# Fitting a nanobody to a YqcC-like domain

The surface this nanobody covers combines a loop carrying proline, phenylalanine and cysteine with helices that present aromatic, methionine and charged side chains. It belongs to a YqcC-like domain-containing protein from Gammaproteobacteria.

Target sequence: MSDPERIDRAADLLLELEAELRRLGLWEEARPSDEALASPLPFCCDTLSFPQWLQFVFLERMKPLIEAGGPLPGQCGIAPMAEEWFAGSGIESKRLLRLLRDFDELLTQD

Starting nanobody: EVQLVESGGRLVRTGGSLRLSCAASGYTYSNLMMGWFRQAPGKEREVVAAIMSTFGDTWYADSVKGRFTISRDNAKNTVYLQMNSLKPEDTAVYYCARITLPRPGYYHPSDLFYWGQGTQVTVSS

Predicted structure:
């Protein structure tokens, strides 16, 4: 897939990911507090849930990269973590997991 | 069940270098977040470095910035810690950890980390 096609596909996947988070009731209207985002632990691992990480870290980092025409990340391994996080949750996550697998495939260049 | 096995710890002189390895065995998760922690005698376990597979982001404690480098080989399911310019205060048991994000109903921070058995690093004067 060419770089312009990768950018267009990434943009589509971002829109679909946001729509799916909203459909599942996992989209939050308020940004996490400055204290939560400044956690002394790596990657806010004690203050952000996985859906919050998707909304406030992943999406926010991807949007400016797409708008600039790249470069996009060359490695992505979000779907396995999502599979583990949603396992046994009772949340109907099948479509969300498909979207995240598509992200992993799109971004991983090896 | 995922098992994390650290290796590479040994005795080295001040100013020396050492590379630790952390192999994940059993179930093959592509773990988004991995880290290295250490515990010196009489001290609490502290985070040293972490890596996220997405974006290539790394995180380092101030005490090791510029001296330690965390890296990942996804094909080998292995995380490395390259330690340079070692000091006696780096002496500790080093633990590899998988880092998870909170689920609803999980409030205890210690539930966020799954640990290996550890490997001893001793830095002599």
């Amino acid at each position: 897939m060419s770089d312009p096609e990768r950018i267009d596909r990434a943009a589509d996947l971002l829109l679909e990911l946001e729509a799916e988070l909203r459909r599942l009731g996992l989209w939050e209207e308020a940004r996490p507090s400055d204290e939560a985002l400044a956690s002394p632990l790596p990657f806010c691992c004690d203050t952000l849930s996985f859906p919050q990480w998707l909304q406030f870290v992943f999406l926010e980092r991807m949007k400016p990269l797409i708008e600039a025409g790249g470069p996009l990340p060359g490695q992505c391994g979000i779907a396995p973590m999502a599979e583990e996080w949603f396992a046994g949750s009772g949340i109907e996550s099948k479509r969300l997991l498909r979207l995240l697998r598509d992200f992993d495939e799109l971004l991983t260049q090896d | 069940e995922v098992q994390l096995v650290e290796s590479g710890g040994r005795l080295v002189r001040t100013g020396g270098s050492l590379r630790l390895s952390c192999a994940a065995s059993g179930y093959t998760y592509s773990n988004l977040m991995m880290g290295w922690f250490r515990q010196a005698p009489g001290k609490e376990r502290e985070v040293v470095a972490a890596i996220m597979s997405t974006f290539g982001d790394t995180w380092y404690a101030d005490s090791v910035k510029g001296r330690f480098t965390i890296s990942r080989d996804n094909a080998k399911n292995t995380v490395y810690l390259q330690m340079n310019s070692l000091k006696p205060e780096d002496t500790a048991v080093y633990y590899c950890a998988r880092i998870t994000l909170p689920r609803p109903g999980y409030y205890h921070p210690s539930d966020l980390f799954y640990w290996g058995q550890g490997t001893q690093v001793t830095v002599s004067s």

Every structure and binding verdict here comes from computation, and none from experiment. Each candidate edits the incumbent, the best design so far. Residues are numbered sequentially along each chain, without an antibody numbering scheme.

## Candidate 1

Q: In the binder's CDR2, D57 touches target F43 and forms a salt bridge with target R61, while W59 rests on target P42 and F43. What do D57Y and W59L do together?

A: The modelled interface deteriorates sharply, and no reliable pose emerges. Losing either the charge pair or the broad tryptophan ring could contribute.

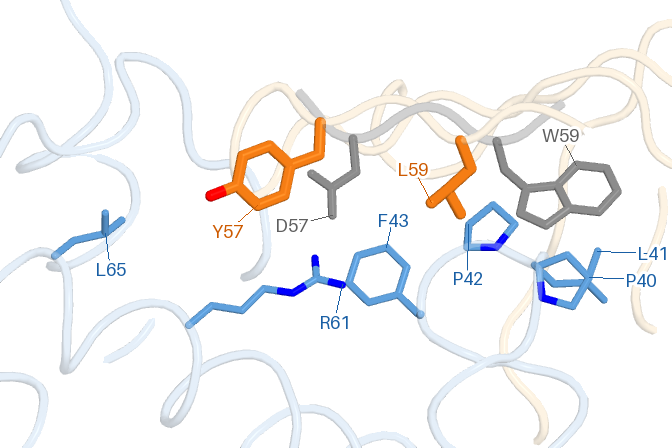
Binder edits W59L and D57Y near target P42, F43 and R61, with old side chains gray, new ones orange and target residues blue. Throughout, dashed lines are the polar contacts of just the one model drawn; the text counts only contacts that most of the models share.

## Candidate 2

Q: In CDR3, R98 pairs with target E84, and P102 touches target L48 and has a backbone hydrogen bond to target W85. How do R98S and P102W fare?

A: They are predicted to weaken binding. The pose is uncertain, so the lost salt bridge and the replacement of a rigid proline with a bulky residue are only possible causes.

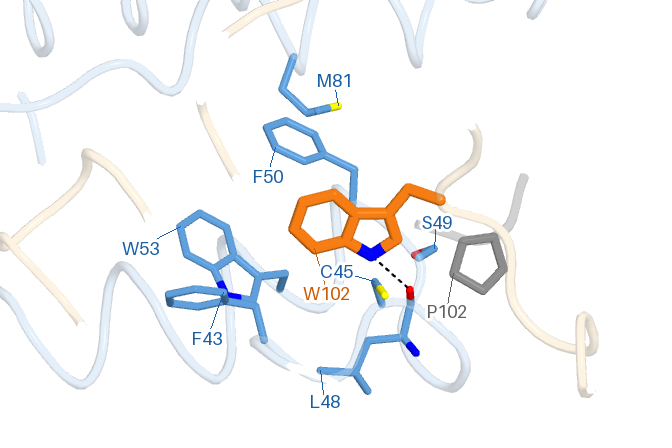
Binder edit P102W among target C45, L48, F50 and W53.

## Candidate 3

Q: What if D57T alone replaces the binder aspartate that meets target F43 and R61?

A: The edit is predicted to destabilize the complex greatly, leaving no trustworthy pose. Short, neutral threonine may offer R61 little in place of the salt bridge.

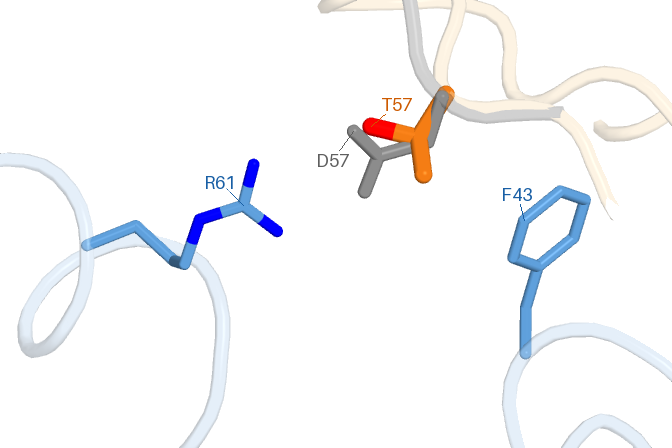
Binder edit D57T, overlaid on the incumbent's pose, beside target F43 and R61.

## Candidate 4

Q: D57N puts an amide of similar shape in place of that same acid, next to target F43 and R61. What follows?

A: Predicted binding is again much weaker, with no dependable pose. Aspartate's shape apparently does not suffice, and a side chain this short may need charge to engage R61.

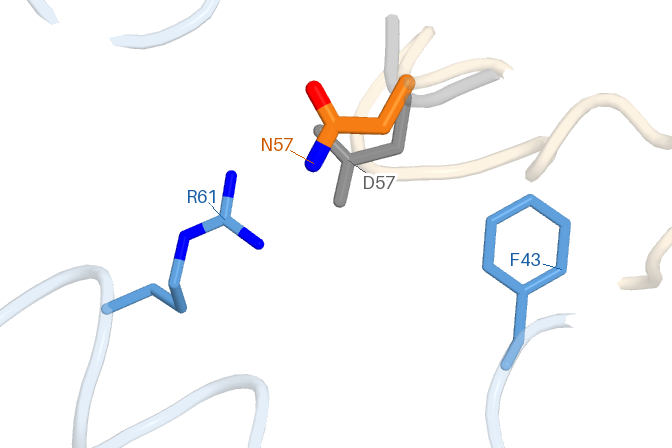
Binder edit D57N, overlaid on the incumbent's pose, beside target F43 and R61.

## Candidate 5

Q: Y29 in CDR1 lies against target E84, and T54 in CDR2 against target F58. What comes of Y29I with T54Y?

A: The modelled interface deteriorates, and the binder's placement becomes unclear. Tyrosine may crowd position 54, or its ring may be missed at 29.

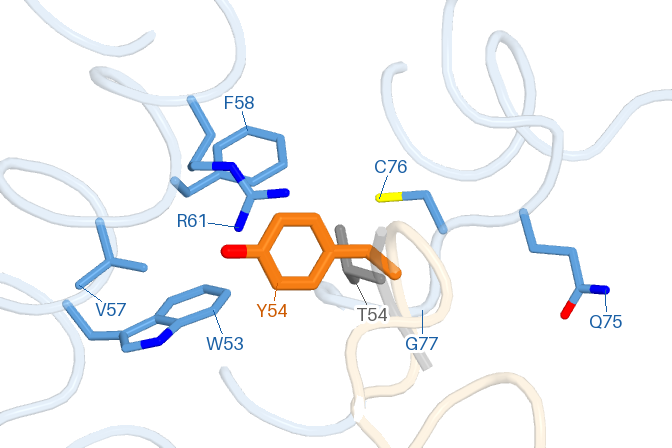
Binder edit T54Y near target W53, F58, R61 and C76.

## Candidate 6

Q: In CDR3, L101 sits among target C45, S49, F50, W53 and M81. Binder R103 leans on target W85 and hydrogen-bonds to the backbone of target E84. What do L101V and R103W bring?

A: A large loss of stability is predicted, and new contacts cannot be assigned. Valine has less reach and tryptophan lacks arginine's flexible polar tip, so either edit could matter.

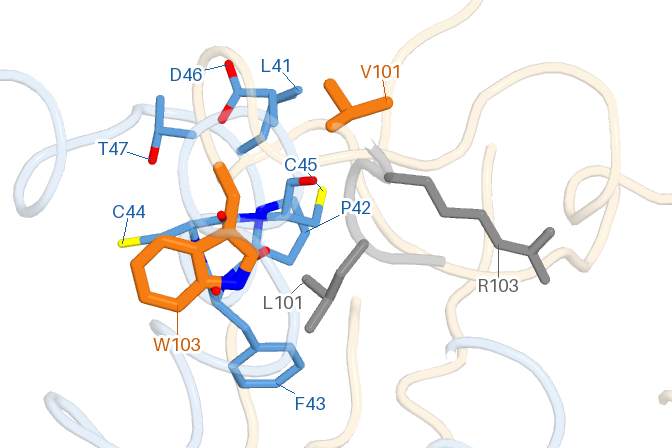
Binder edits L101V and R103W, overlaid on the incumbent's pose, with the target loop from L41 to T47.

## Candidate 7

Q: S30 in CDR1 touches target P80, while binder L101 occupies the site around target F50, W53 and M81. How does the complex respond to S30I and L101A?

A: The pair is predicted to destabilize it. I30 finds no lasting partner, and A101 only grazes F50 and M81. Binder W59 gains target L41, but binder L112 and F113 release target D46 and C45. An underfilled hydrophobic site is a plausible cause, although S30I may contribute.

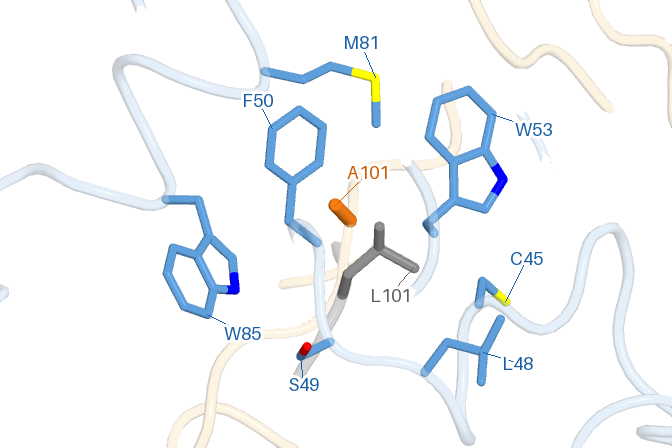
Binder edit L101A among target C45, F50, W53 and M81.

## Candidate 8

Q: I99 in CDR3 contacts target C45. What happens when I99L moves its side-chain branch?

A: Predicted binding is essentially unchanged, and the incumbent stays. L99 reaches target P42 as well as C45, but binder R103 loses its hydrogen bond to target E84 and binder F113 leaves C45. The gains and losses may cancel.

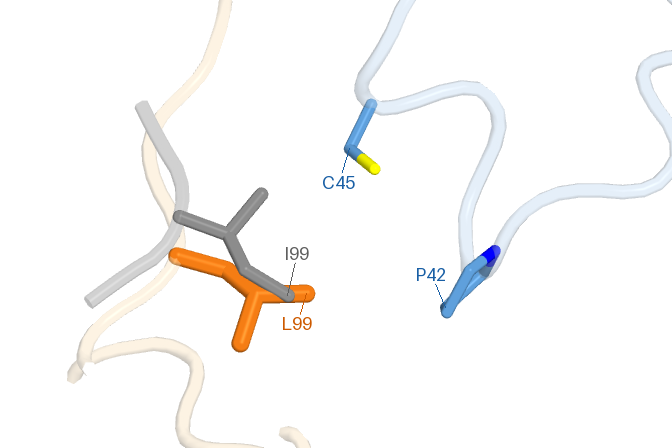
Binder edit I99L beside target P42 and C45.

## Candidate 9

Q: Binder T54 rests on target F58. What is the effect of T54V, which trades a hydroxyl for a methyl group?

A: The modelled interface improves, making this the incumbent. V54 keeps F58 and adds target W53 and C76, while framework N74 meets target Q75. These largely nonpolar surroundings probably suit a compact, fully hydrophobic side chain.

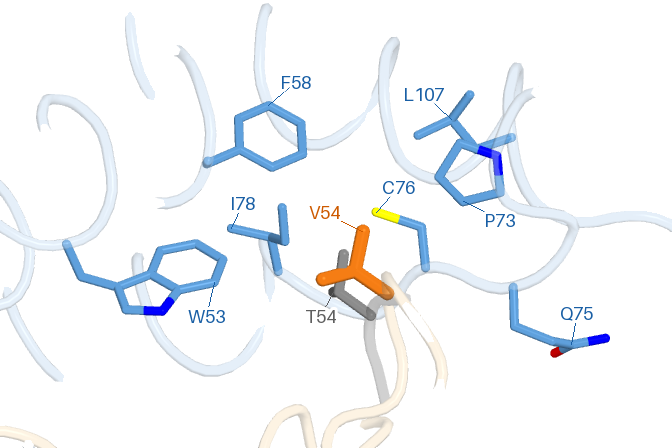
Binder edit T54V among target W53, F58 and C76.

## Candidate 10

Q: With V54 in place, binder D57 still touches target F43 and pairs with target R61. What does D57Y do alone?

A: The modelled interface holds about level, so the edit is not kept. Y57 lies on F43 and hydrogen-bonds to R61, and binder Y107 picks up target D46. Tyrosine's ring and reach may compensate for the charge as threonine and asparagine cannot. This casts suspicion on W59L in candidate 1, though those earlier candidates all lack V54.

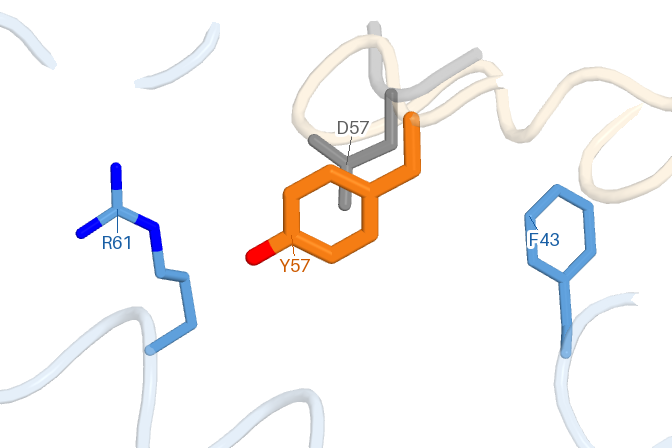
Binder edit D57Y beside target F43 and R61.

## Candidate 11

Q: L32 in CDR1 nestles against target W53 and M81. Where does L32V lead?

A: It is predicted to weaken binding. V32 touches target G77 and M81 but misses W53. Binder M33 and V54 also lose W53, and binder N74 leaves target Q75, although V54 gains target I78. Leucine's length seems to support the whole cluster around W53.

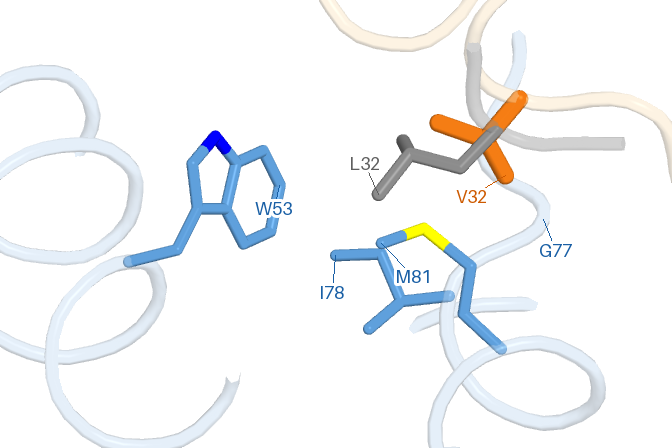
Binder edit L32V among target W53, G77, I78 and M81.

## Candidate 12

Q: A50 in CDR2 sits against target P42 and F43, whereas Y107 in CDR3 has no consistent target partner. What about A50R with Y107L?

A: The modelled interface deteriorates severely, yielding no credible pose. Arginine may be too large and polar for alanine's place, but Y107L cannot be excluded.

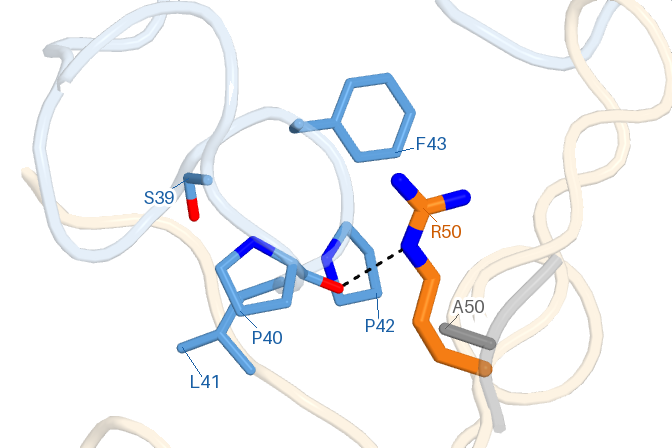
Binder edit A50R near target P40, L41, P42 and F43.

## Candidate 13

Q: Binder P102 now touches target D46 and L48, with its backbone hydrogen bond to target W85. F113, also in CDR3, contacts target C45. How do P102K and F113N fare?

A: Together they are predicted to strengthen binding, and both enter the incumbent. K102 keeps the W85 bond, lies along target D46 and T47, and makes backbone-to-backbone hydrogen bonds with C45 and L48. N113 has no persistent target contact. Binder L32 adds target I78, and binder W59 bonds to the backbone of target P40.

Replacing proline frees a backbone NH and loosens the loop, which may matter more than lysine's charge. Neither edit is tested alone, however.

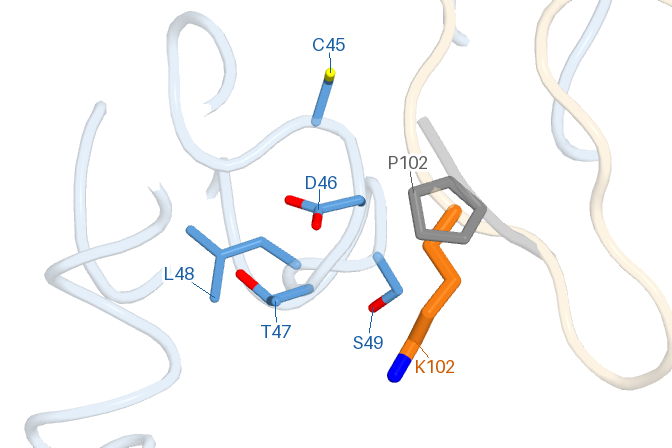
Binder edit P102K beside target C45, D46, T47 and L48.

## Candidate 14

Q: Neither Y107 nor P109 in CDR3 regularly touches the target. What results from Y107K and P109W?

A: The pair is predicted to stabilize the complex and is carried forward. W109 covers target L41, P42 and C45, while K107 just brushes target C45 and D46. Binder S53 also gains a hydrogen bond to the backbone of target C76. The added hydrophobic coverage is a likely contributor, though the two edits' effects are not separated.

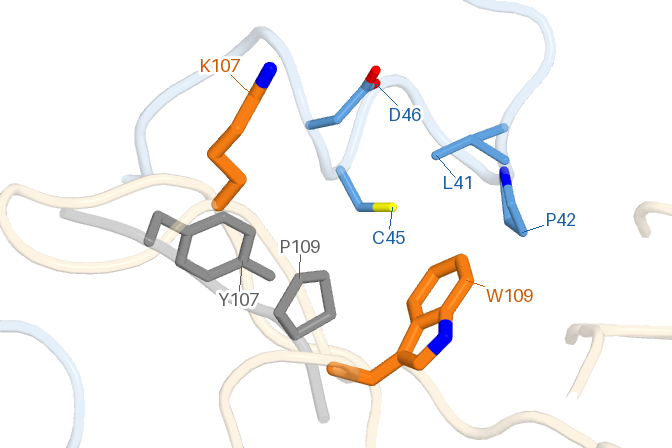
Binder edits P109W and Y107K near target L41, P42, C45 and D46.

## Candidate 15

Q: Binder S30 now skims target C76, G77 and P80, and binder A50 still abuts target P42 and F43. What do S30K and A50N do?

A: They are predicted to weaken binding greatly. K30 has no stable partner, and N50 keeps P42 and bonds to the backbone of target P40 but loses F43. Binder M33, V47 and W59 gain contacts along that loop, yet binder L32 loses target G77 and M81, and M33 loses target W53. A larger residue at 50 may shift the binder, or K30 may disturb CDR1 directly.

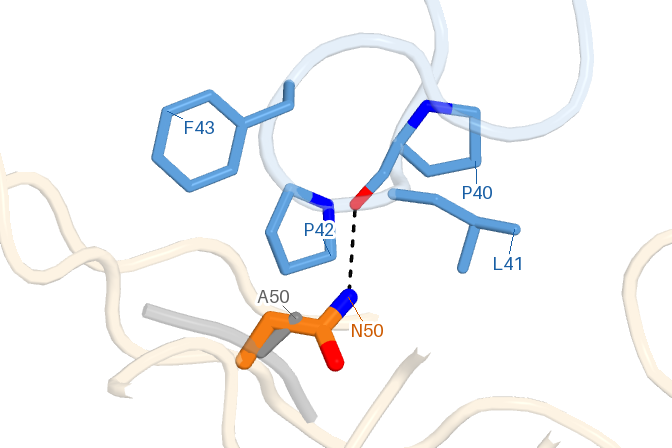
Binder edit A50N near target P40, L41, P42 and F43.

## Candidate 16

Q: Binder I99 touches target P42 and C45, while binder K102 hydrogen-bonds through its backbone to target C45, L48 and W85. What follows from I99W and K102W?

A: The modelled interface deteriorates markedly. W99 keeps only P42. W102 retains the W85 bond and meets target C45, S49, F50 and W53, but the backbone pairing with C45 and L48 disappears. CDR2 gains contacts around target G77, while binder L32 loses target W53, G77 and M81. The added bulk may reshape CDR3 and displace CDR1.

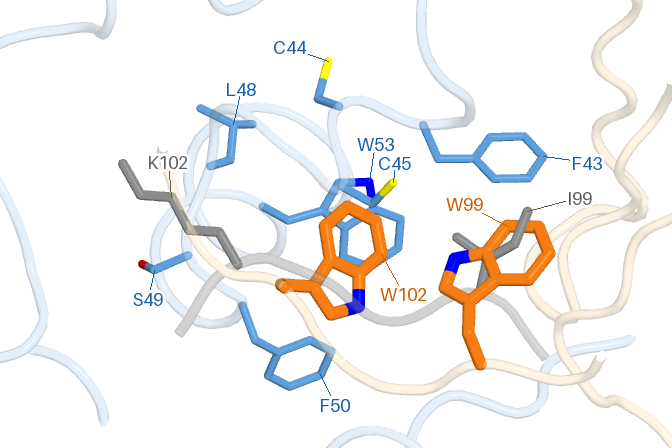
Binder edits K102W and I99W among target C45, L48, F50 and W53.

## What this target wants

The best design is candidate 14, carrying T54V, P102K, Y107K, P109W and F113N. Its interface is confidently modelled, and its predicted binding is far stronger than that of the starting nanobody.

Final nanobody: EVQLVESGGRLVRTGGSLRLSCAASGYTYSNLMMGWFRQAPGKEREVVAAIMSVFGDTWYADSVKGRFTISRDNAKNTVYLQMNSLKPEDTAVYYCARITLKRPGYKHWSDLNYWGQGTQVTVSS

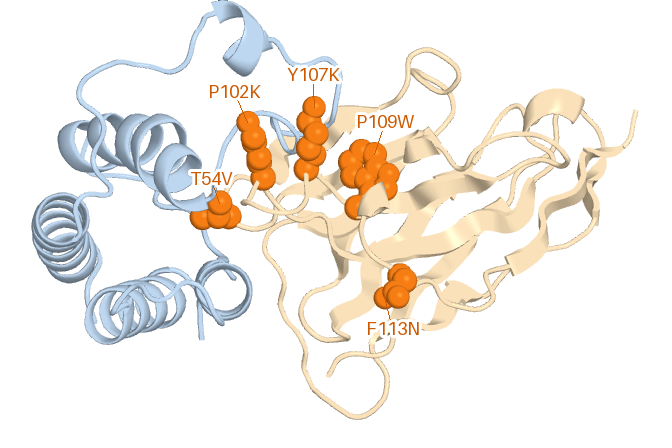
The whole final complex, with the target pale blue, the binder pale orange and side chains that differ from the start as orange spheres.

The predictions favor well-fitted hydrophobic side chains over target W53, F58 and M81: leucine at binder positions 32 and 101 and valine at 54, alongside M33, M52 and F55. Around target P42, F43 and C45, they favor a small alanine at binder position 50, isoleucine or leucine at 99, and broad tryptophan rings at 59 and 109.

Among polar contacts, they favor a residue at binder position 102 whose backbone can pair with target C45 and L48, as lysine's does. Position 57 appears to need a partner for target R61, either aspartate or, at least alongside V54, tyrosine. Binder R98 and R103 supply the contacts with target E84 and W85.

The predictions disfavor shortening binder L32 and placing short, neutral residues at 57. Less certainly, because the evidence comes from paired edits, they also disfavor shrinking L101, enlarging A50, and putting bulky aromatics at 54, 99 or 102.